Researcher: The target is Stress responsive A/B Barrel Domain-containing protein, from Oscillatoriales.

Target sequence: MPKIPLTSLGGLLIVAAFKLGQMNPTVAIASNPEPPSPSEPPVHHIVLIKLQPDVTPEEIEQTIEDNRRLISAIPGVLEVSLGPKARDDREVHLKDYDLGLYVKLSNNADLDIYGPHPNHQEFLARNRSKIANIRVIDFYGE

Starting nanobody, numbered sequentially: QVQLQESGGGLVQAGGSLRLSCAASGSTDSIDSMGWYRQAPGKQREFVAISSRGGTLYAGSVKGRFTISRDNAKNTVYLQMNSLEPEDTAVYYCNVEVQGKFYWGQGTQVTVSA

Predicted structure:
Amino acid sequence: MPKIPLTSLGGLLIVAAFKLGQMNPTVAIASNPEPPSPSEPPVHHIVLIKLQPDVTPEEIEQTIEDNRRLISAIPGVLEVSLGPKARDDREVHLKDYDLGLYVKLSNNADLDIYGPHPNHQEFLARNRSKIANIRVIDFYGE
Amino acid sequence: QVQLQESGGGLVQAGGSLRLSCAASGSTDSIDSMGWYRQAPGKQREFVAISSRGGTLYAGSVKGRFTISRDNAKNTVYLQMNSLEPEDTAVYYCNVEVQGKFYWGQGTQVTVSA
Repeated sequence: MPKIPLTSLGGLLIVAAFKLGQMNPTVAIASNPEPPSPSEPPVHHIVLIKLQPDVTPEEIEQTIEDNRRLISAIPGVLEVSLGPKARDDREVHLKDYDLGLYVKLSNNADLDIYGPHPNHQEFLARNRSKIANIRVIDFYGE
Repeated sequence: QVQLQESGGGLVQAGGSLRLSCAASGSTDSIDSMGWYRQAPGKQREFVAISSRGGTLYAGSVKGRFTISRDNAKNTVYLQMNSLEPEDTAVYYCNVEVQGKFYWGQGTQVTVSA
């Protein structure tokens, strides 16, 4: 009896050939099944960015575009977003930052790929003169 | 908590060479990257070259002419600038990243005459 399921299908799934069985428990697939995940959960990488006082809106737009182009292409990056503060009107809101960066990585080990990756280094090289400081949160999630 | 001392700038004719140096001192136990930026009159500071654990990266305008190198024992980064052109005229700034913080030098002037 195999201890490992060998019939797993992709994350969205299907497709026509798989719909042929009569009483198959069809997986409403589609997509091909993703291989079994590593044992580690995804990591959520959050960066609060304080900008230099003289940074212009045009420069911020370029930083956002650089992020979209460079960071989203790094292996192991599942999601990426960069943008200005949405709210800071409650006492519990952090207030001393200008941009929030979110990166979801497939596992903890991918932080070690992400940091030195050429695209990340190019993003930093193009944008670090705009940055006064950063604060970072890395945590596991589902 | 990181102090940077740049040197090596000056006046040079087009086609010539200069070597910039930047020594980092203070809280330098975990330098993530060291590099060079420049600012020409009336322009914004722009990337030139960086050395990090991920390797080296050059701006397209200097690739093949400039070489970055590091002496990790001295916490010093160098920029060898060959085949200099008048468009390379700028104040050159050393930059060091330590644990996500960026530290900047005071800058050294490089002037390339035609």

Modeller: All structures and outcomes here are computed, not measured.

Researcher: Where does the Gly100Leu and Phe102Arg variant land relative to the parent sequence?

Modeller: Far below it, with no reliable predicted pose. In the parent's CDR3, Gly100 grazes target Ile134, and Phe102 rests against target Arg128 and Ile131. Arginine might repel Arg128, but either mutation could be responsible.

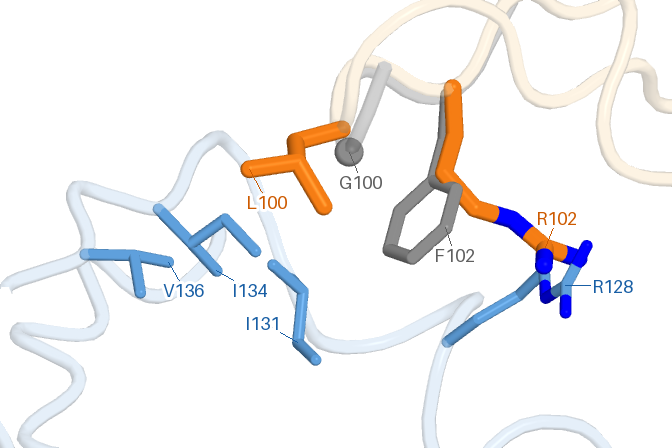
Gly100Leu and Phe102Arg on the parent's pose near target Arg128, Ile131 and Ile134, with old side chains gray, new ones orange and target residues blue. These views use one predicted model apiece and draw its polar contacts as dashes; only those that persist from model to model count as bonds in the text.

Researcher: True or false: Leu57Tyr with Phe102Gly strengthens binding.

Modeller: False; predicted binding is far weaker, and the pose is uncertain. CDR2's Leu57 lies against target Glu122 in the parent. Glycine removes the ring at binder position 102, a plausible cause, though the mutations aren't separated here.

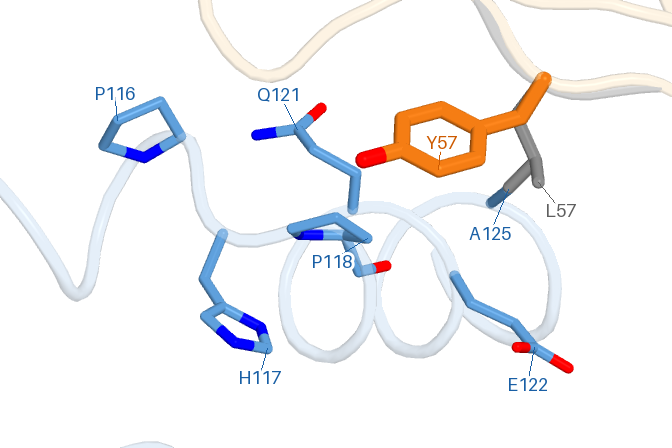
Leu57Tyr on the parent's pose, near target Gln121 and Glu122.

Researcher: Gain, loss or no change from Gly54Trp?

Modeller: No predicted change. CDR2's Gly54 only brushes target Pro116, whereas tryptophan covers Gly115, Pro116, His120 and Gln121. The pose shifts, and CDR3 gains backbone hydrogen bonds to target Ala132 and Ile134. However, binder Tyr37 and Ser52 lose their bonds to target Ala125 and Gln121, perhaps cancelling the benefit.

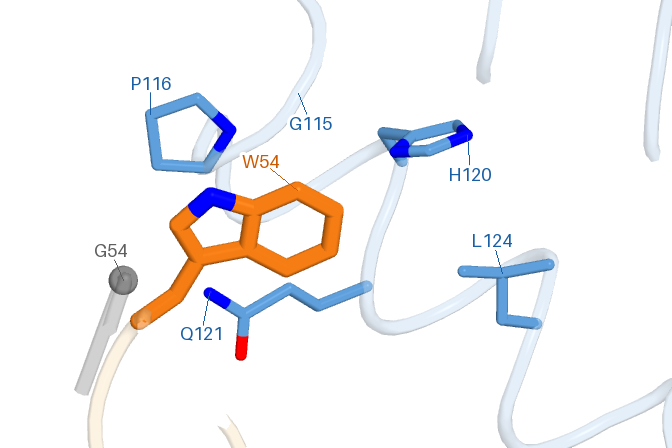
Gly54Trp with target Gly115, Pro116, His120 and Gln121.

Researcher: What happens to binding with Gly54Tyr?

Modeller: It is predicted to stay put. The ring settles on target Gly115 and Pro116, and in the shifted pose binder Gly100 bonds to the backbone of target Ile134. Binder Ser52 again loses target Gln121, suggesting another trade.

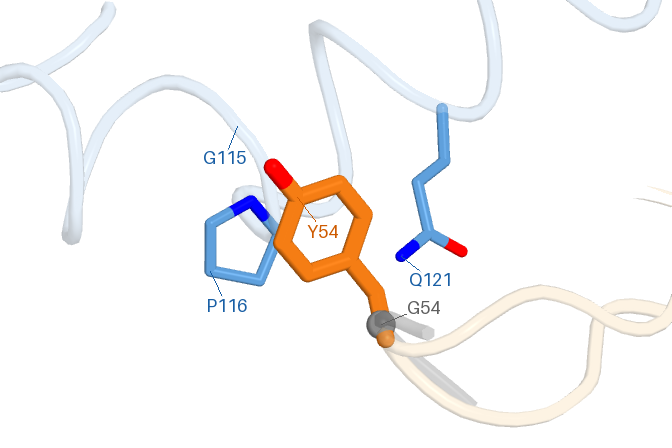
Gly54Tyr near target Gly115 and Pro116, with the parent laid onto the new pose.

Researcher: Rank Phe102Leu against the parent sequence: which binds more strongly?

Modeller: The parent, by prediction; the variant finds no dependable pose. Leucine is hydrophobic too, so the surface formed by target Arg128 and Ile131 probably needs more, such as a flat ring that can lie along arginine.

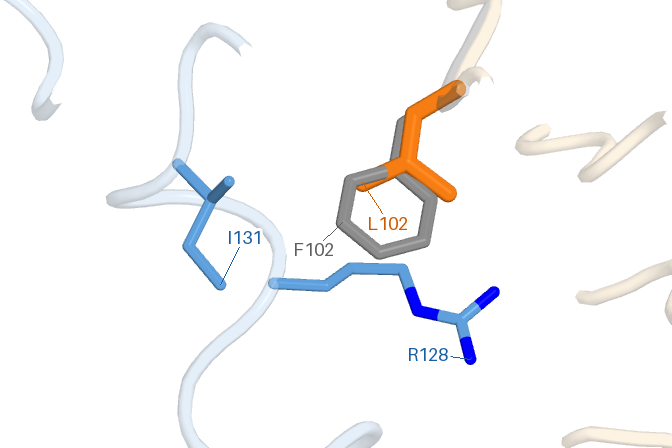
Phe102Leu on the parent's pose, beside target Arg128 and Ile131.

Researcher: What's the binding verdict on Ile50Tyr with Gly100Asp?

Modeller: Indifferent: no real predicted change. CDR2's Ile50 only skims target Arg128, while tyrosine hydrogen-bonds to Gln121 and leans on Ala125. Binder Asp100 trades a faint contact with target Ile134 for faint ones near the target's N-terminus. As the pose moves, binder Ser33 and Ser52 lose their bonds to target Arg128 and Gln121, possibly offsetting the gain.

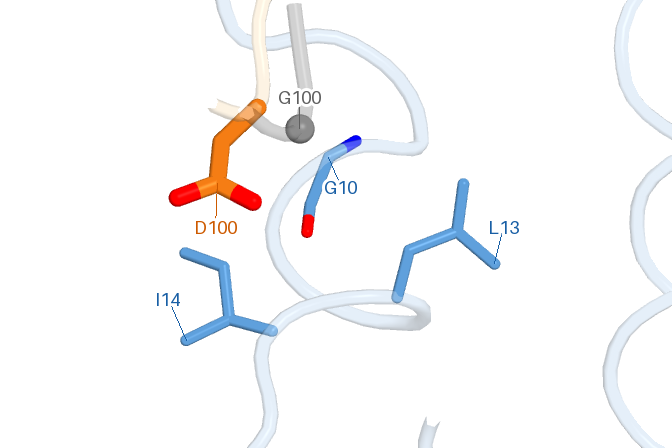
Gly100Asp near target Gly10, Leu13 and Ile14, with the parent laid onto the new pose.

Researcher: Where does Ser52Asn with Gly54Tyr land?

Modeller: Above the parent in predicted binding, so it becomes the parent sequence. Binder Tyr54 covers target Gly115 and Pro116, and Asn52 keeps the hydrogen bond to Gln121 that serine loses with Gly54Tyr alone. Since that single mutation is neutral, asparagine makes the difference alongside tyrosine, perhaps because its longer side chain still reaches after the pose shifts. Binder Gly100 and Phe102 also gain backbone bonds to target Ile134 and Ala132, and Leu57 moves from Glu122 to Gln121.

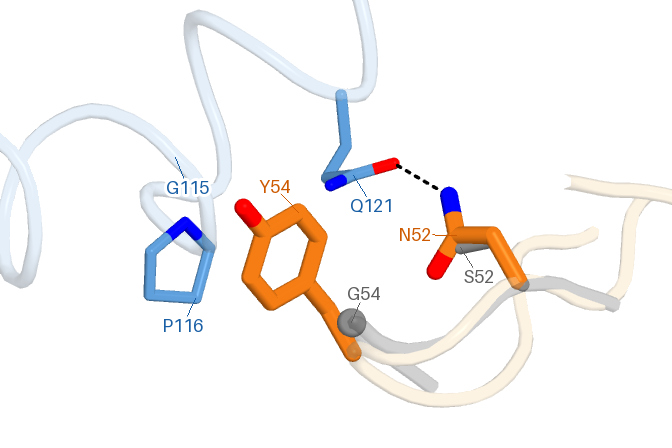
Ser52Asn and Gly54Tyr near target Gly115, Pro116 and Gln121, with the previous binder laid onto the new pose.

Researcher: True or false: Phe102Glu strengthens binding.

Modeller: False; predicted binding falls sharply, leaving no credible pose. Binder Phe102 now contacts target Arg128 and the stretch from Ile131 to Ile134. Glutamate could in principle pair with arginine, but it probably cannot replace a ring on this partly hydrophobic surface.

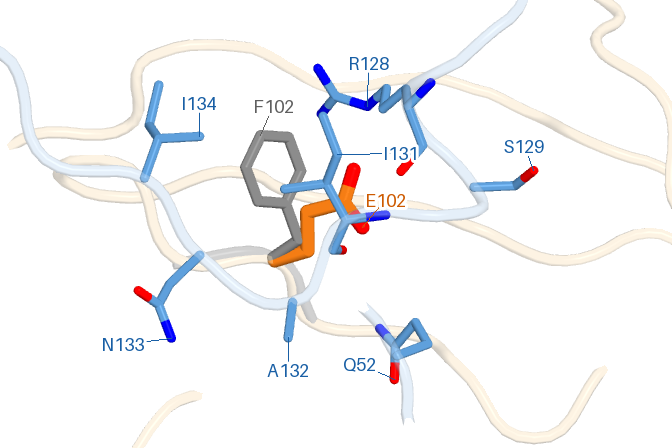
Phe102Glu on the parent's pose, near target Arg128 and Ile131 through Ile134.

Researcher: Gain, loss or no change from Tyr54Lys?

Modeller: A large predicted loss, with no settled pose. Tyrosine offers target Gly115 and Pro116 a flat face, which flexible, charged lysine lacks. Glycine is tolerated here in the starting design, so lysine may bring its own penalty beyond the lost packing.

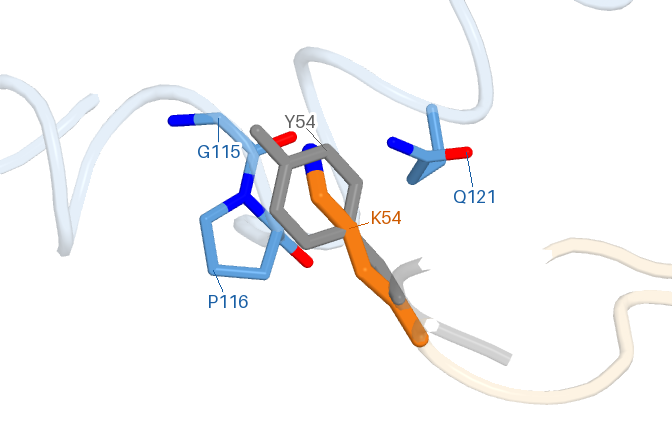
Tyr54Lys with target Gly115, Pro116 and Gln121.

Researcher: What happens to binding with Ser33Val and Phe102Tyr?

Modeller: It is expected to go down. CDR1's Ser33 hydrogen-bonds to target Arg128, whereas valine can only press against it. In the shifted pose, binder Tyr102 keeps most of phenylalanine's contacts but loses target Ile134 and the backbone bond to Ala132. Either mutation could account for the decline.

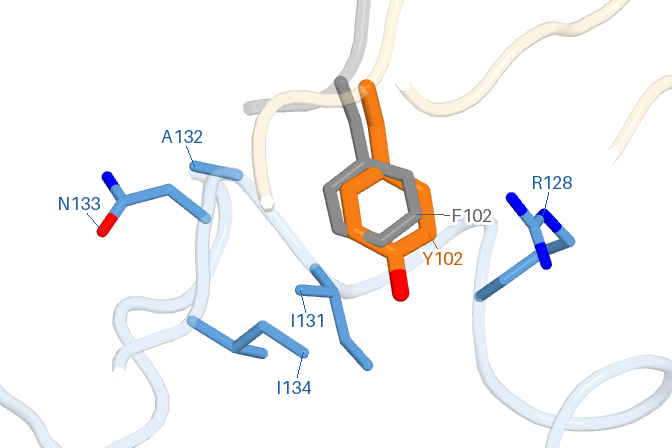
Phe102Tyr with target Arg128 and Ile131 through Ile134.

Researcher: Rank Tyr54Val with Lys101Arg against the parent sequence.

Modeller: The parent is predicted to bind more strongly. Valine retains target Pro116 but loses Gly115. In CDR3, Lys101 grazes target Ala132 and Asn133, and arginine grazes only Asn133. The shifted pose adds framework contacts but breaks CDR3's backbone bonds to target Ala132 and Ile134, which may matter more. Neither mutation can be singled out.

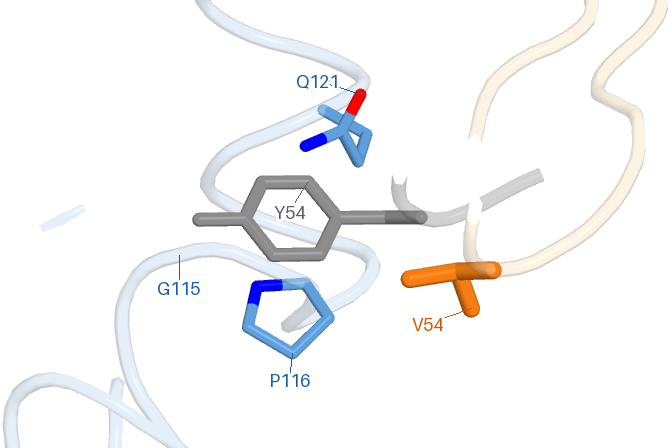
Tyr54Val with target Gly115, Pro116 and Gln121.

Researcher: What's the verdict on Lys101Asn?

Modeller: Favorable: stronger predicted binding, and this becomes the parent sequence. Where lysine makes only glancing contact, asparagine hydrogen-bonds to target Asn133. Binder Gln99 also gains a backbone hydrogen bond with target Arg135. A short, neutral amide seems to suit this strand, and removing a positive charge near Arg135 may help.

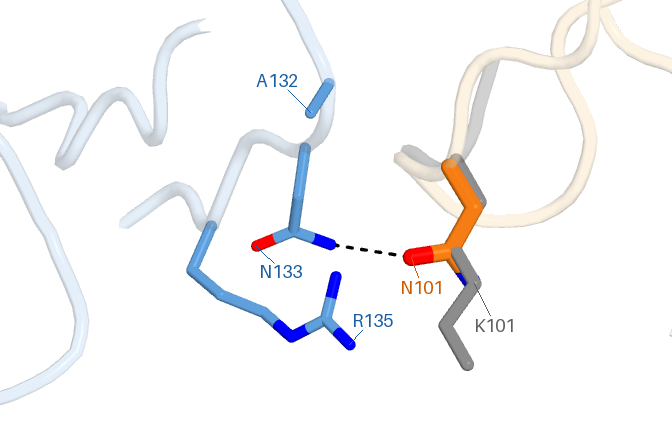
Lys101Asn with target Ala132, Asn133 and Arg135.

Researcher: Where does Gly100Glu with Asn101Pro land?

Modeller: Far below the parent, without a trustworthy predicted pose. In the parent, Gly100 bonds through its backbone to target Asn133 and Ile134, and Asn101 bonds to Asn133. Proline removes that amide and constrains the backbone, while glutamate adds bulk and charge. Either could disrupt the pairing with the strand.

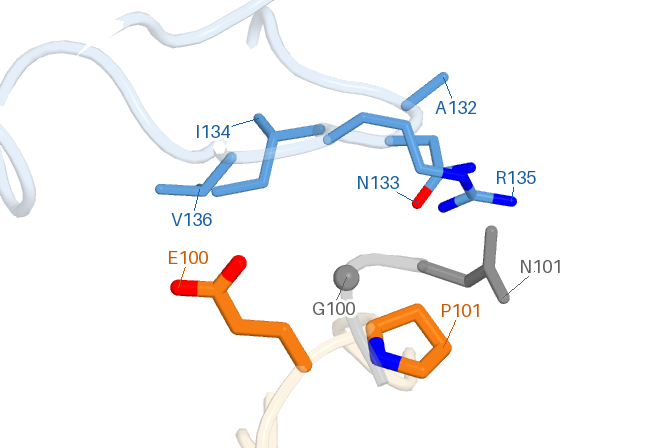
Gly100Glu and Asn101Pro with target Ala132 through Val136.

Researcher: True or false: Leu57Tyr alone strengthens binding.

Modeller: True, predicted binding improves, and the mutation joins the parent sequence. Both side chains lie against target Gln121, and the pose shifts. A ring may cover the glutamine better, but the contacts don't explain the gain. This also casts suspicion on Phe102Gly in the earlier pairing, although that variant has a different parent.

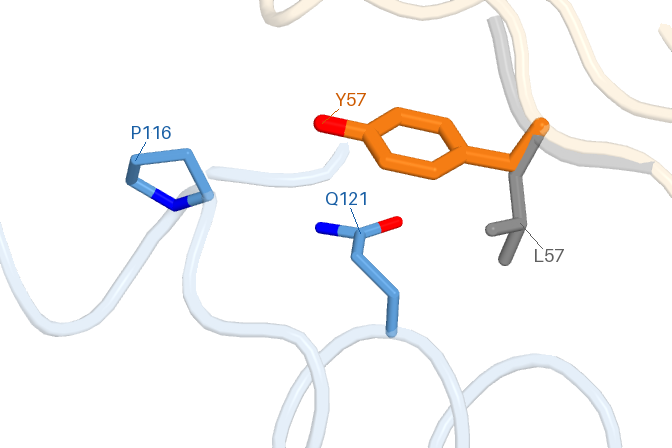
Leu57Tyr near target Pro116 and Gln121, with the previous binder laid onto the new pose.

Researcher: Gain, loss or no change from Asp32Val with Tyr54Arg?

Modeller: A large predicted loss, and the pose is unresolved. CDR1's Asp32 has no consistent target contact, while Tyr54 sits on target Gly115 and Pro116. The result echoes Tyr54Lys, suggesting that positive charge is unwelcome there, though Asp32Val may contribute.

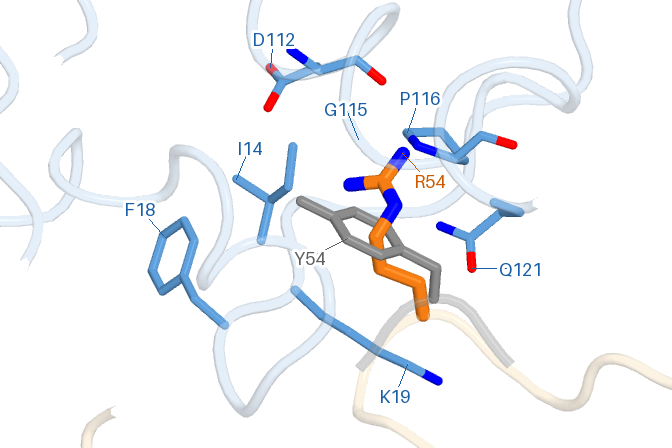
Tyr54Arg on the parent's pose, near target Gly115, Pro116 and Gln121.

Researcher: What happens to binding with Asn95Arg and Asn101Ala?

Modeller: It is predicted to drop steeply, with no convincing pose. The parent's two CDR3 asparagines hydrogen-bond to target Arg128 and Asn133, respectively. Arginine would put like charges together, and alanine has no polar side chain to offer, but their effects can't be separated.

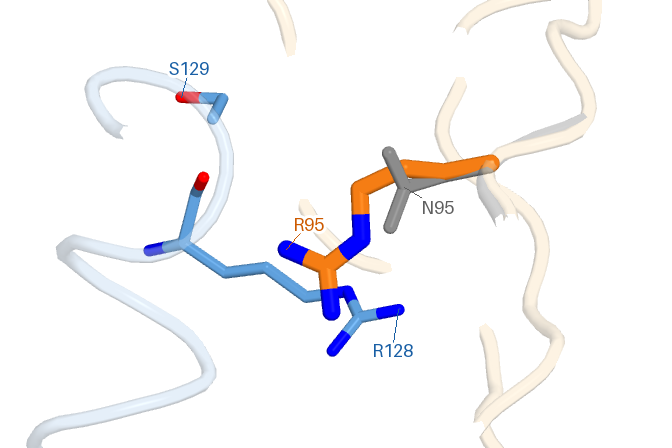
Asn95Arg on the parent's pose, beside target Arg128 and Ser129.

Researcher: Which design comes out best, and what does this target want?

Modeller: The best carries Ser52Asn, Gly54Tyr, Leu57Tyr and Lys101Asn. Its modelled interface is confident, and its predicted binding is far better than the starting design's.

Final sequence: QVQLQESGGGLVQAGGSLRLSCAASGSTDSIDSMGWYRQAPGKQREFVAISNRYGTYYAGSVKGRFTISRDNAKNTVYLQMNSLEPEDTAVYYCNVEVQGNFYWGQGTQVTVSA

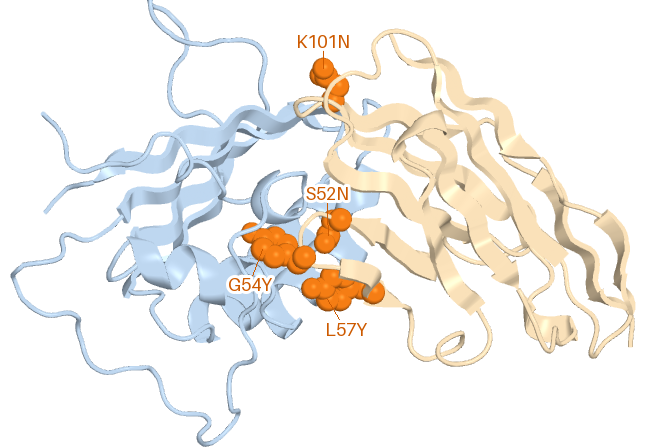
The final complex, with the target pale blue, the binder pale orange and side chains that differ from the start as orange spheres.

Modeller: The predictions favor surrounding the target's helical Arg128 with polar partners and packing. Binder Ser33 and Asn95 supply hydrogen bonds, Glu97 a salt bridge, and Tyr37, Ile50 and Phe102 the packing. Framework Phe47 and Trp104 rest on target Ala125 and Ser129.

In CDR2, they favor Asn52 bonding to target Gln121, together with a tyrosine at 54 over Gly115 and Pro116 and another at 57 against Gln121. In CDR3, they favor backbone bonds from binder Gln99, Gly100 and Phe102 to the target strand from Ala132 to Arg135, with a short amide at 101 meeting Asn133.

They argue against replacing binder Phe102 or putting positive charge at 54. Arginine at 95, valine at 33 and proline at 101 are also suspect, though each appears only in a double mutation. Added contacts seem to help most when existing hydrogen bonds survive.